Target, inorganic pyrophosphatase: MDPVKDLPAQPKPETVLVFVEVPKGCPIKYEWDKDLGVMAVDRYIYSPIFYPGDYGLVPQTHCNDGDPLDCIVLVSAAGYPGTVVECRPVAVMRMDDEKGGDDKIVAVPVKDPRFAHIRDLKDIPEHTVKEITHFFEVYKALEPKKWVKVKDWGNAELAMKILKQSMELYKRMEK

Starting binder, a 64-residue minibinder: MSEKERIRDILYEILRDLSKVNRELIEAWTDNGGDKADEEEMIASIKAYRAVRKALRKVERLLQ

Folding the sequences together gives this model.
């Protein structure tokens, strides 16, 4: 089974599935390896810093770099690599890195009542926004030639627009 | 700076330029209702990005 091809992007119109690659608090960047058909270690984070949420991809999406759309999930407890979680998109973090633009959807688990009140960027605690921004700006700074600059954050409406574009792009490129 | 390092730096620059163009092409394609000519140009440019990234990976392995 290939999670990018075989899982639906949206089980419902207002939600998305996220295939979790890296759990919250993990200093190891796990990735789905489509050639091996398993979760594999991409690299060890060089900095003493950890993912601030569950991190993964949205199935059946492509972005400007031809890869699936990335998502960070605000969670009360860390998930496991290779699991799926149904989420509501609530924001998008727009950033550039050494290879160009790399937007990240920010979402919450629909089944966790602790996040039921978070529906848009304005509902996310300010410090949580700062932590996510800081993590991505520094997590690869000790790696040669790698960098990140977070440009801004967009609201849920922009997040949904980017999601829909990425799903449509996948359909056209995979046809 | 070695030739391999020079090539790596050139490939990064190309990726950043293609990323910007591809974002613009996706927005144009979206704004024009998925026009077929815009779609073909967009897809070709995204495939170019993938090819350059693949070349970058090969050069990075040679630097290890």
């Amino acid at each position: 089974m290939d999670p990018v091809k075989d899982l639906p992007a949206q089980p419902k119109p207002e939600t998305v599935l996220v295939f979790v690659e890296v759990p919250k608090g993990c200093p190891i960047k796990y990735e789905w390896d489509k050639d091996l058909g398993v979760m594999a270690v991409d690299r060890y984070i060089y900095s003493p810093i950890f993912y601030p949420g569950d991190y993964g991809l949205v199935p059946q999406t492509h972005c400007n770099d031809g890869d699936p759309l990335d998502c960070i999930v605000l969670v009360s407890a860390a998930g496991y690599p290779g699991t799926v979680v149904e989420c509501r998109p609530v924001a998008v973090m727009r950033m550039d890195d050494e290879k160009g633009g790399d937007d990240k959807i920010v979402a919450v688990p629909v089944k966790d009542p602790r996040f039921a009140h978070i529906r848009d960027l304005k509902d996310i605690p300010e410090h949580t926004v700062k932590e996510i921004t800081h993590f991505f700006e520094v997590y690869k700074a000790l790696e040669p030639k790698k960098w990140v600059k977070v440009k801004d954050w967009g609201n849920a409406e922009l997040a949904m627009k980017i999601l829909k574009q990425s799903m449509e792009l996948y359909k056209r490129m995979e046809k | 700076m070695s030739e391999k390092e020079r090539i790596r730096d050139i490939l990064y620059e190309i990726l950043r330029d293609l990323s910007k163009v591809n974002r613009e092409l996706i927005e144009a394609w979206t704004d024009n209702g998925g026009d077929k000519a815009d779609e073909e140009e967009m897809i070709a440019s995204i495939k170019a990005y993938r090819a350059v990234r693949k070349a970058l990976r090969k050069v990075e392995r040679l630097l290890q």

The binder's two helices lie across a site made of a target helix (K161 to M173), loops around N64, K99 and K145, and nearby strands. All structures and binding effects here are computed, and none has been measured. Mutations are always in the binder, and each mutant is compared with its parent, the best design so far.

## E27R and T30L

Binder E27 forms a salt bridge with target K161, and both E27 and T30 hydrogen-bond to target Q165. Might the E27R/T30L mutant be expected to bind more poorly?

Prediction: Yes, poorer binding is expected, so the starting design remains the parent. R27 finds no lasting partner, and L30 touches Q165 without a hydrogen bond. Losing these polar links and placing a positive charge near K161 probably explain the decline.

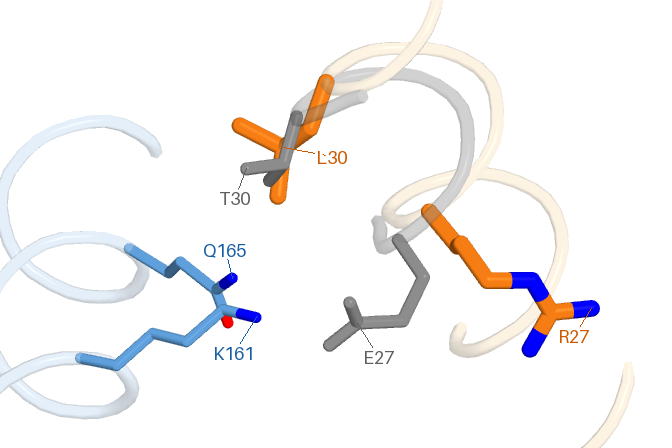
E27R and T30L beside target K161 and Q165, with old side chains gray, new ones orange and target residues blue. The close-ups each come from a single predicted structure, whose polar contacts are dashed; a bond that most other predictions lack is treated as absent in the text.

## R8K, R16N and I43V

Binder R8 lies against target K145. R16 hydrogen-bonds to the target's E98 backbone and touches E98, K99 and W147, while I43 meets target R172 and M173. Is R8K/R16N/I43V predicted to be affinity-enhancing, affinity-reducing or neutral?

Prediction: Strongly affinity-reducing. K8 disengages, N16 holds only a hydrogen bond to the target's D97 backbone, and V43 keeps only M173. All three side chains are shorter, so lost reach may be the shared problem.

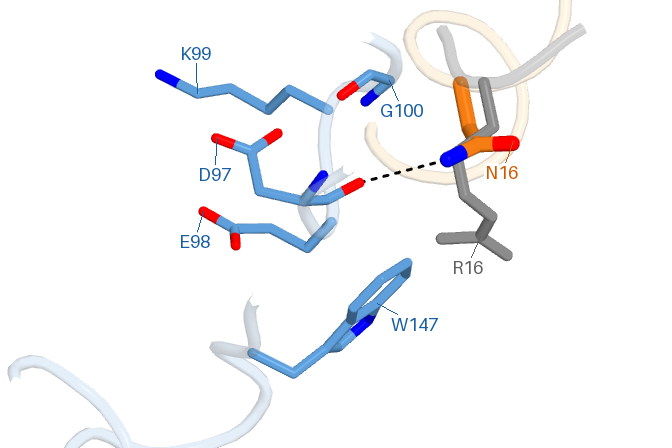
R16N with target D97 to G100 and W147.

## R16N and I46T

Binder R16 spans target E98, K99 and W147, and I46 rests against target L169 and M173. Does modelled binding of R16N/I46T retain, exceed or fall short of the parent's?

Prediction: It falls far short. N16 only grazes the target loop, and T46 keeps M173 but not L169. Removing arginine's long contact surface and putting a hydroxyl in a nonpolar patch could both contribute.

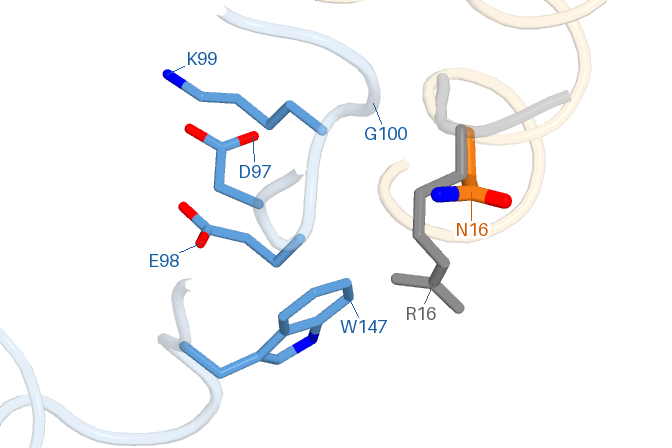
R16N beside target E98, K99 and W147.

## A37G and I46V

Binder A37 has no stable target contact, while I46 touches target L169 and M173. Say we introduce A37G and I46V: is the forecast a gain, a loss or no real change in binding?

Prediction: No real change, and the parent stays. G37 remains off the interface, and V46 touches only M173. The L169 contact at this position therefore seems dispensable, at least when the side chain stays nonpolar.

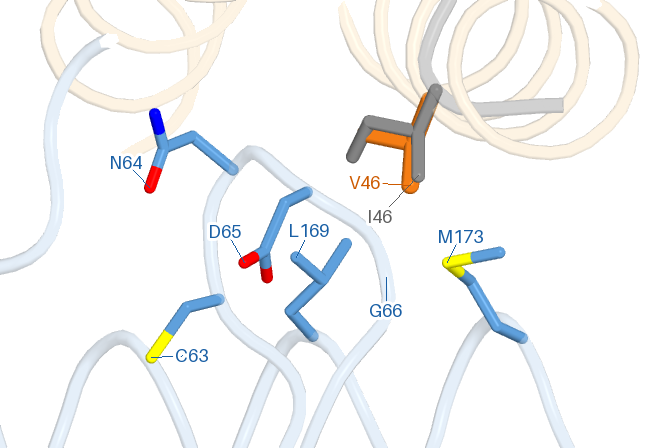
I46V among target N64, L169 and M173.

## R23M and T30S

Binder R23 pairs with target D103 but also sits near the positive R94 and K151. T30 hydrogen-bonds to target Q165. Might R23M/T30S be expected to bind more poorly?

Prediction: No, binding should be similar, and neither mutation is kept. M23 settles against target N64 and G101, and S30 preserves the Q165 bond. New packing and relief from like charges may offset the lost salt bridge.

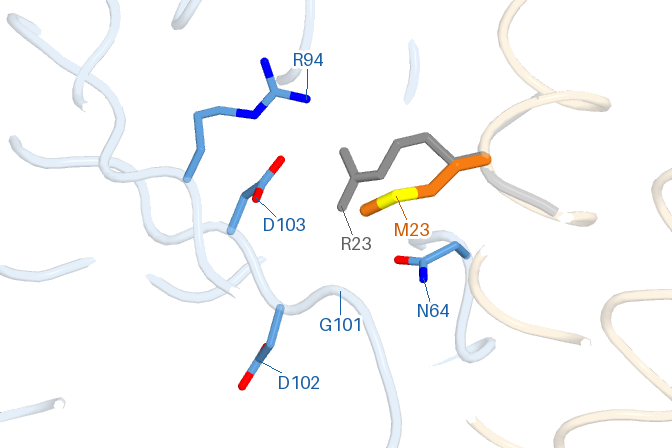
R23M near target N64, R94, G101 and D103.

## R16N and I43F

Binder R16 engages target E98, K99 and W147, and I43 touches target R172 and M173. Would a prediction class R16N/I43F as affinity-enhancing, affinity-reducing or neutral?

Prediction: Affinity-reducing. F43 keeps both of isoleucine's partners, whereas N16 hardly reaches the loop. R16N is the common thread in three unfavorable mutants, which makes it the likely cause, although it never appears alone.

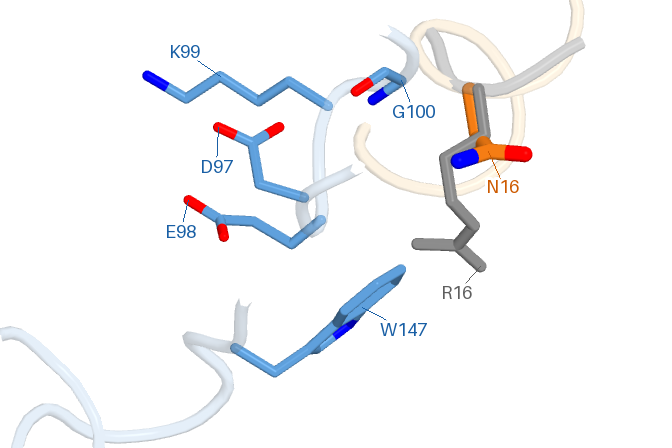
R16N facing target D97 to G100 and W147.

## R16M, E27W and R50F

Binder R16 bonds to the target's E98 backbone, E27 to target K161 and Q165, and R50 to target H62 and the G66 backbone. Is R16M/E27W/R50F expected to retain, exceed or fall short of the parent's binding?

Prediction: It falls short. M16 touches target G100 and W147, W27 spreads over target L158, K161, I162 and Q165, and F50 meets target D65, G66 and M173. This nonpolar contact apparently fails to repay the lost hydrogen bonds and salt bridge.

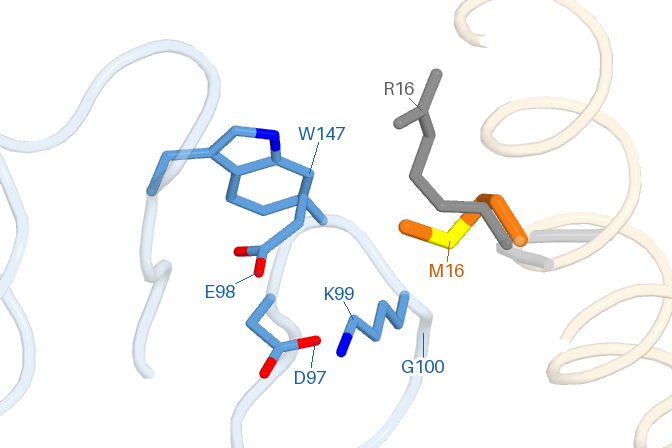
R16M with target E98, G100 and W147.

## E39K, I46E and R50K

Binder E39 forms a salt bridge with target R172, I46 touches target L169 and M173, and R50 bonds to target H62 and G66. Say we make E39K, I46E and R50K: a computed gain, loss or no real change?

Prediction: A large loss. K39 bonds to the target backbone at R172 and K175 but gives up the salt bridge. E46 turns to H62 and G66, and K50 touches G66 without hydrogen bonds. The charge reversal opposite R172 and the new charge in a nonpolar patch are both plausible causes.

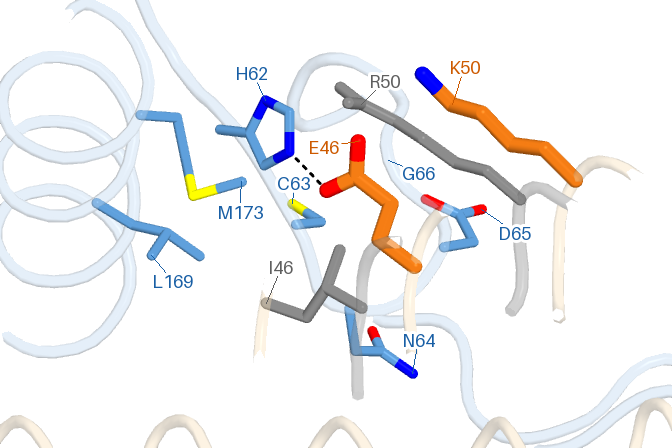
I46E and R50K near target H62, G66, L169 and M173.

## A37G and K47R

Binder A37 makes no lasting contact, and K47 only brushes target M173. Might A37G/K47R be expected to bind more poorly?

Prediction: No, binding should be similar, so the parent is unchanged. G37 stays clear of the target, and R47 brushes M173 just as lysine does. Both positions seem too peripheral for these swaps to matter.

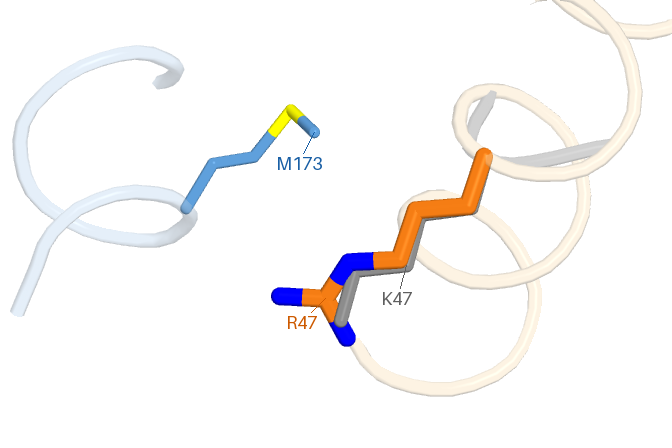
K47R beside target M173.

## Y12F, I46L and R50M

Binder Y12 lies on target E98 and K99, I46 on target L169 and M173, and R50 bonds to target H62 and G66. Is Y12F/I46L/R50M modelled as affinity-enhancing, affinity-reducing or neutral?

Prediction: Neutral, and it is not carried forward. F12 keeps tyrosine's contacts, L46 adds target N64, and M50 touches G66 without hydrogen bonds. The hydroxyl at 12 and the bonds at 50 appear expendable, unless extra packing masks their loss.

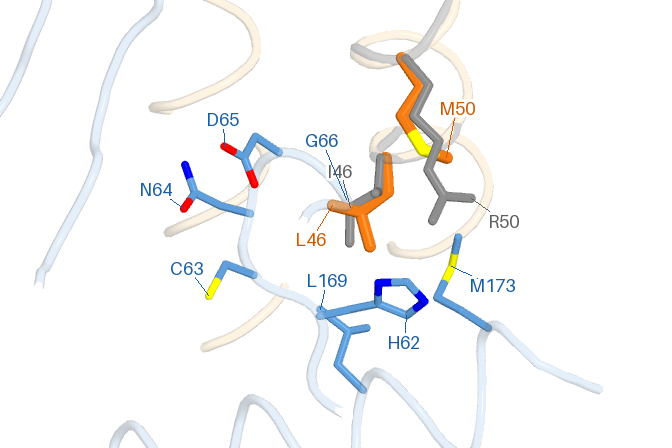
I46L and R50M among target H62, N64, G66, L169 and M173.

## E27D, E39Y and I46L

Binder E27 and E39 form salt bridges with target K161 and R172, respectively, and I46 touches target L169 and M173. Does predicted binding of E27D/E39Y/I46L retain, exceed or fall short of the parent's?

Prediction: It falls short. D27 keeps its hydrogen bond to target Q165 but misses K161, and Y39 bonds to the R172 backbone with no charge pairing. L46 makes the same contacts as in the previous, neutral mutant, so the lost salt bridges are the likelier cause.

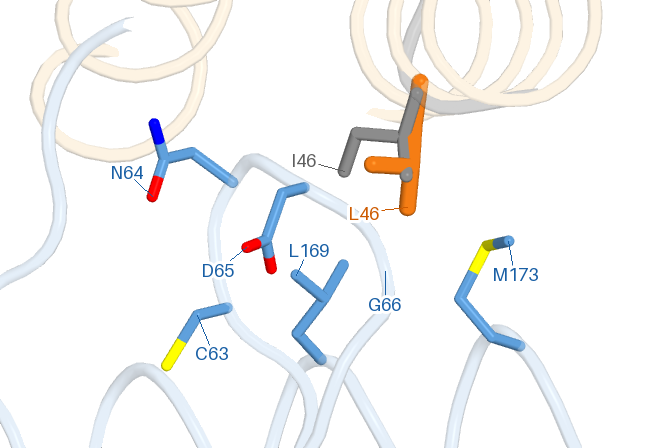
I46L with target N64, L169 and M173.

## K20R, G34F and M42L

Binder K20 and the loop residue G34 have no stable target contacts, while M42 touches target L169. Say we introduce K20R, G34F and M42L: a predicted gain, loss or no real change?

Prediction: A gain, and this mutant becomes the parent. F34 lies against target K164 and E168, L42 keeps L169, and R20 stays unengaged. Binder R23 also picks up target N64, the M95 backbone and a salt bridge with D96, while binder I26 loses L169. An aromatic ring covering the carbon stretches of lysine and glutamate may help, but no mutation can be credited alone.

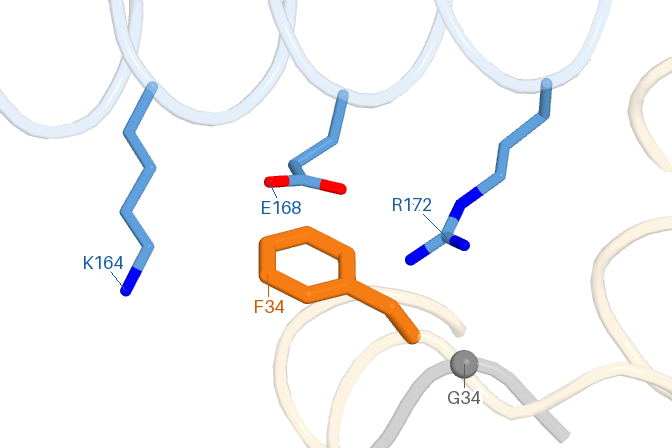
G34F beside target K164, E168 and R172.

## F34Y and R53K

Binder F34 touches target K164 and E168, while R53 bonds to the target's D65 backbone and pairs with D67. Might F34Y/R53K be expected to bind more poorly than the new parent?

Prediction: No, binding should be similar, and the parent stays. Y34 keeps E168 and K53 keeps the D67 salt bridge. A ring at 34 and a positive charge at 53 seem sufficient, even without the K164 and D65 contacts.

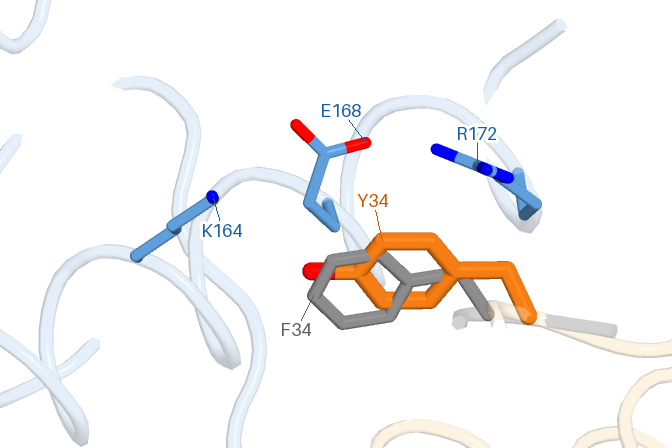
F34Y near target K164, E168 and R172.

## D9H and N22F

Binder D9 is modelled in a salt bridge with target K145, and N22 touches target N64 and bonds to its backbone. Is D9H/N22F expected to be affinity-enhancing, affinity-reducing or neutral?

Prediction: Affinity-reducing. H9 has no lasting partner. F22 touches N64 and target L169 but cannot make the hydrogen bond, and binder R23 and I26 lose contact with N64. The bulky ring may disturb the fit around this loop, though the lost salt bridge could also count.

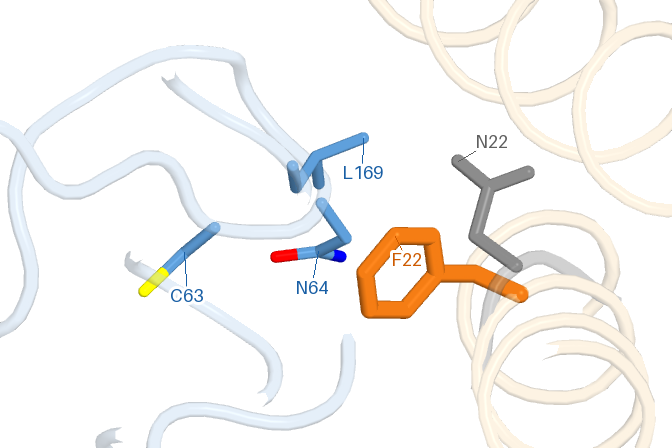
N22F with target C63, N64 and L169.

## D9S, T30I and L42E

Binder D9 pairs with target K145, T30 touches and bonds to target Q165, and L42 rests on target L169. Is D9S/T30I/L42E predicted to retain, exceed or fall short of the parent's binding?

Prediction: It falls far short. S9 and E42 make no stable contacts, and I30 touches Q165 without bonding. Binder E27 also leaves target K161 and Q165 for R94. The grip on the target helix probably suffers from losing both its polar links and the nonpolar contact at 42.

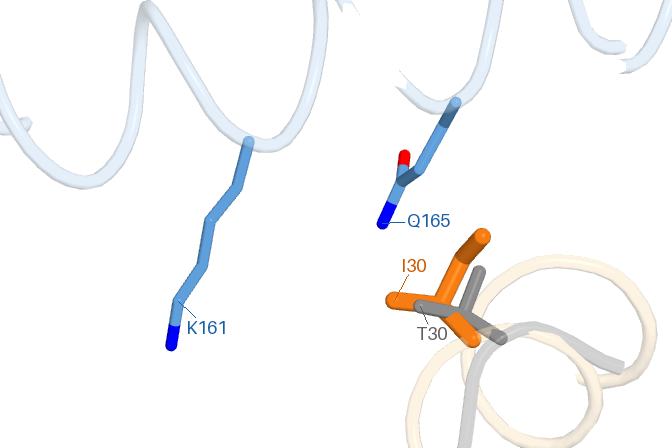
T30I beside target K161 and Q165.

## L42E, R53K and L56M

Binder L42 touches target L169, R53 bonds to target D65 and D67, and L56 just grazes target K99. Say we make L42E, R53K and L56M: a modelled gain, loss or no real change?

Prediction: A large loss, with the binder shifting on the target. E42 pairs with target R172, K53 touches target G66, M56 meets D65, and binder S19 loses target G100 and G101. R53K is tolerated in an earlier mutant, whereas both L42E mutants fare far worse, suggesting that a charge suits the spot beside L169 poorly.

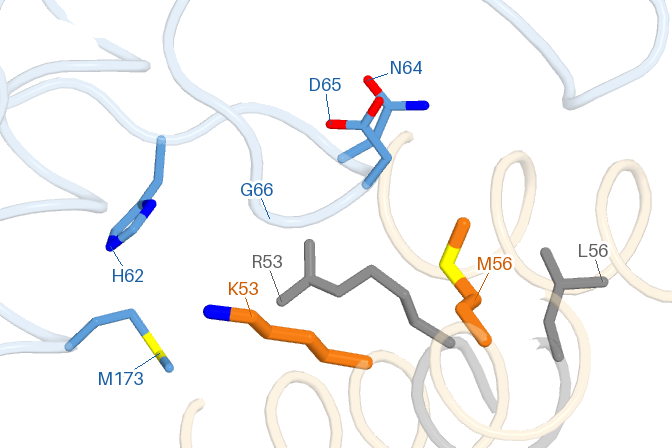
R53K and L56M near target N64, D65 and G66, with the old binder laid onto the new pose.

## T30S and I46V

Binder T30 touches and hydrogen-bonds to target Q165, and I46 meets target L169 and M173. Might T30S/I46V be expected to bind more poorly?

Prediction: No, it should bind better, and it becomes the parent. S30 keeps the Q165 bond and V46 keeps M173, while binder F34 gains Q165 and binder K47 settles onto M173. Smaller side chains may let these neighbors approach. Each mutation appears earlier in a neutral mutant, however, so the benefit may depend on their pairing or on this parent.

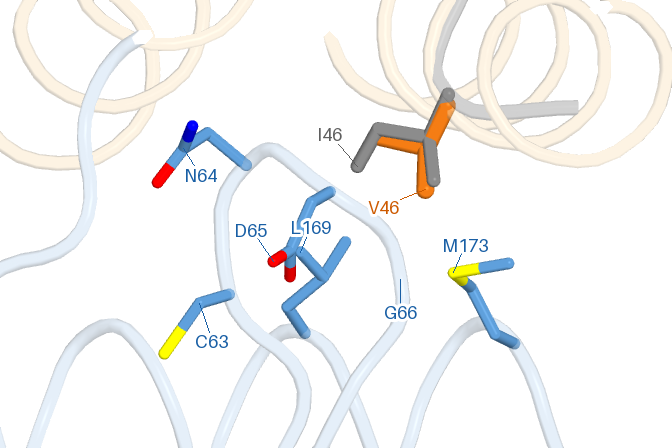
I46V near target N64, L169 and M173.

## D17T and K47N

Binder D17 has no stable target contact, and K47 now lies against target M173. Is D17T/K47N computed to be affinity-enhancing, affinity-reducing or neutral?

Prediction: Neutral, so the parent is kept. T17 remains off the interface, and N47 only skims M173. The lysine contact thus seems to add little and is unlikely to explain the preceding gain.

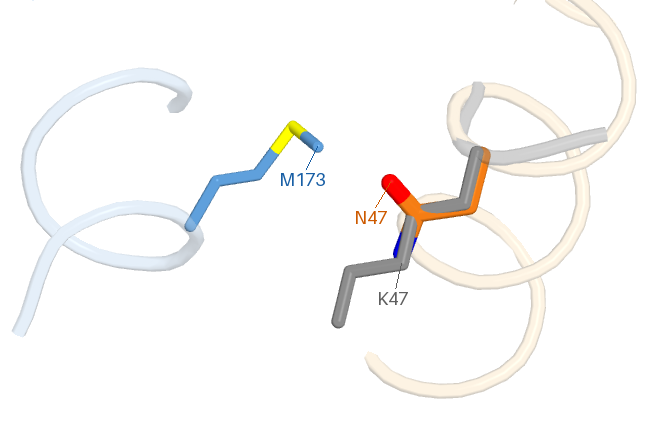
K47N beside target M173.

## R23E, L42A and Y49W

Binder R23 pairs with target D96 and D103, bonds to the M95 backbone and touches N64 and G101. L42 touches target L169, while Y49 touches target D65 and bonds to the K99 backbone. Is R23E/L42A/Y49W expected to retain, exceed or fall short of the parent's binding?

Prediction: It falls short. E23 holds only a salt bridge with target R94, and A42 no longer reaches L169. W49 preserves tyrosine's contacts and adds packing against K99, so the other two mutations are the likelier causes.

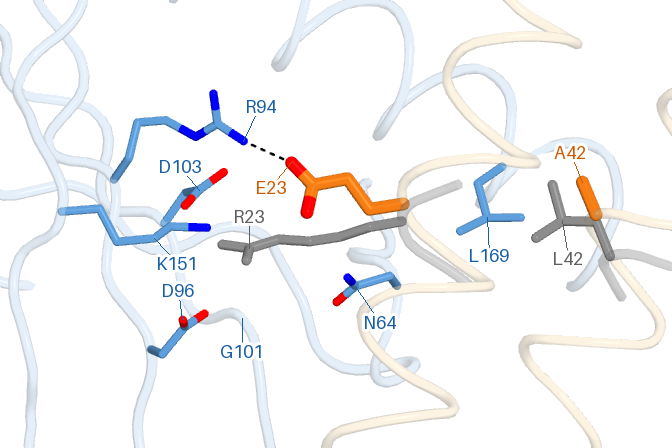
R23E and L42A with target R94, D96, D103 and L169.

## The best design

The best design overall carries K20R, T30S, G34F, M42L and I46V. It is predicted to bind better than the starting binder, and its interface is modelled with confidence.

Final binder: MSEKERIRDILYEILRDLSRVNRELIEAWSDNGFDKADEEELIASVKAYRAVRKALRKVERLLQ

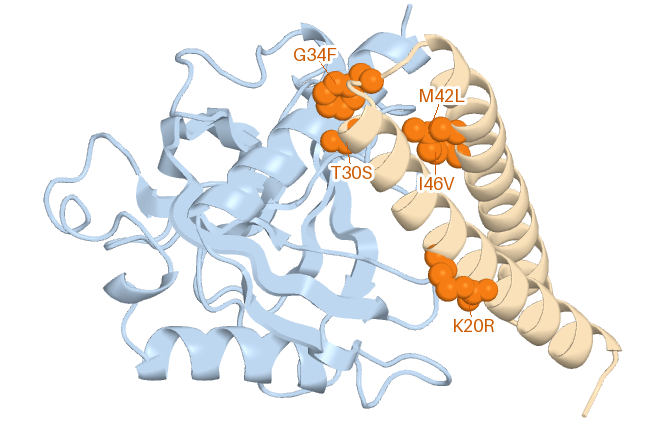
The final complex, with the target pale blue, the binder pale orange and the side chains that differ from the start shown as orange spheres.

## What this target wants

Along the target helix, the predictions favor nonpolar packing flanked by matched polar groups. Binder 42 suits leucine or methionine against target L169, and binder 46 suits valine, isoleucine or leucine against target M173. They also favor an aromatic ring at binder 34 over target E168, glutamates at binder 27 and 39 opposite target K161 and R172, and serine or threonine at binder 30 for target Q165.

At the target loops, the predictions favor a long arginine at binder 16 for target E98, K99 and W147, asparagine at binder 22 for target N64, and a positive charge at binder 53 for target D67. Arginine at binder 23 reaches target D96 and D103, though methionine is tolerated in the starting design. Binder 17, 37 and 47 accept the changes tried.

Because mutations come in groups, the cautions are inferences. The predictions disfavor shortening binder R16, putting charged or polar side chains at binder 42 or 46, breaking the salt bridges to the target helix, and trading the hydrogen bonds at binder 22 or 30 for nonpolar bulk.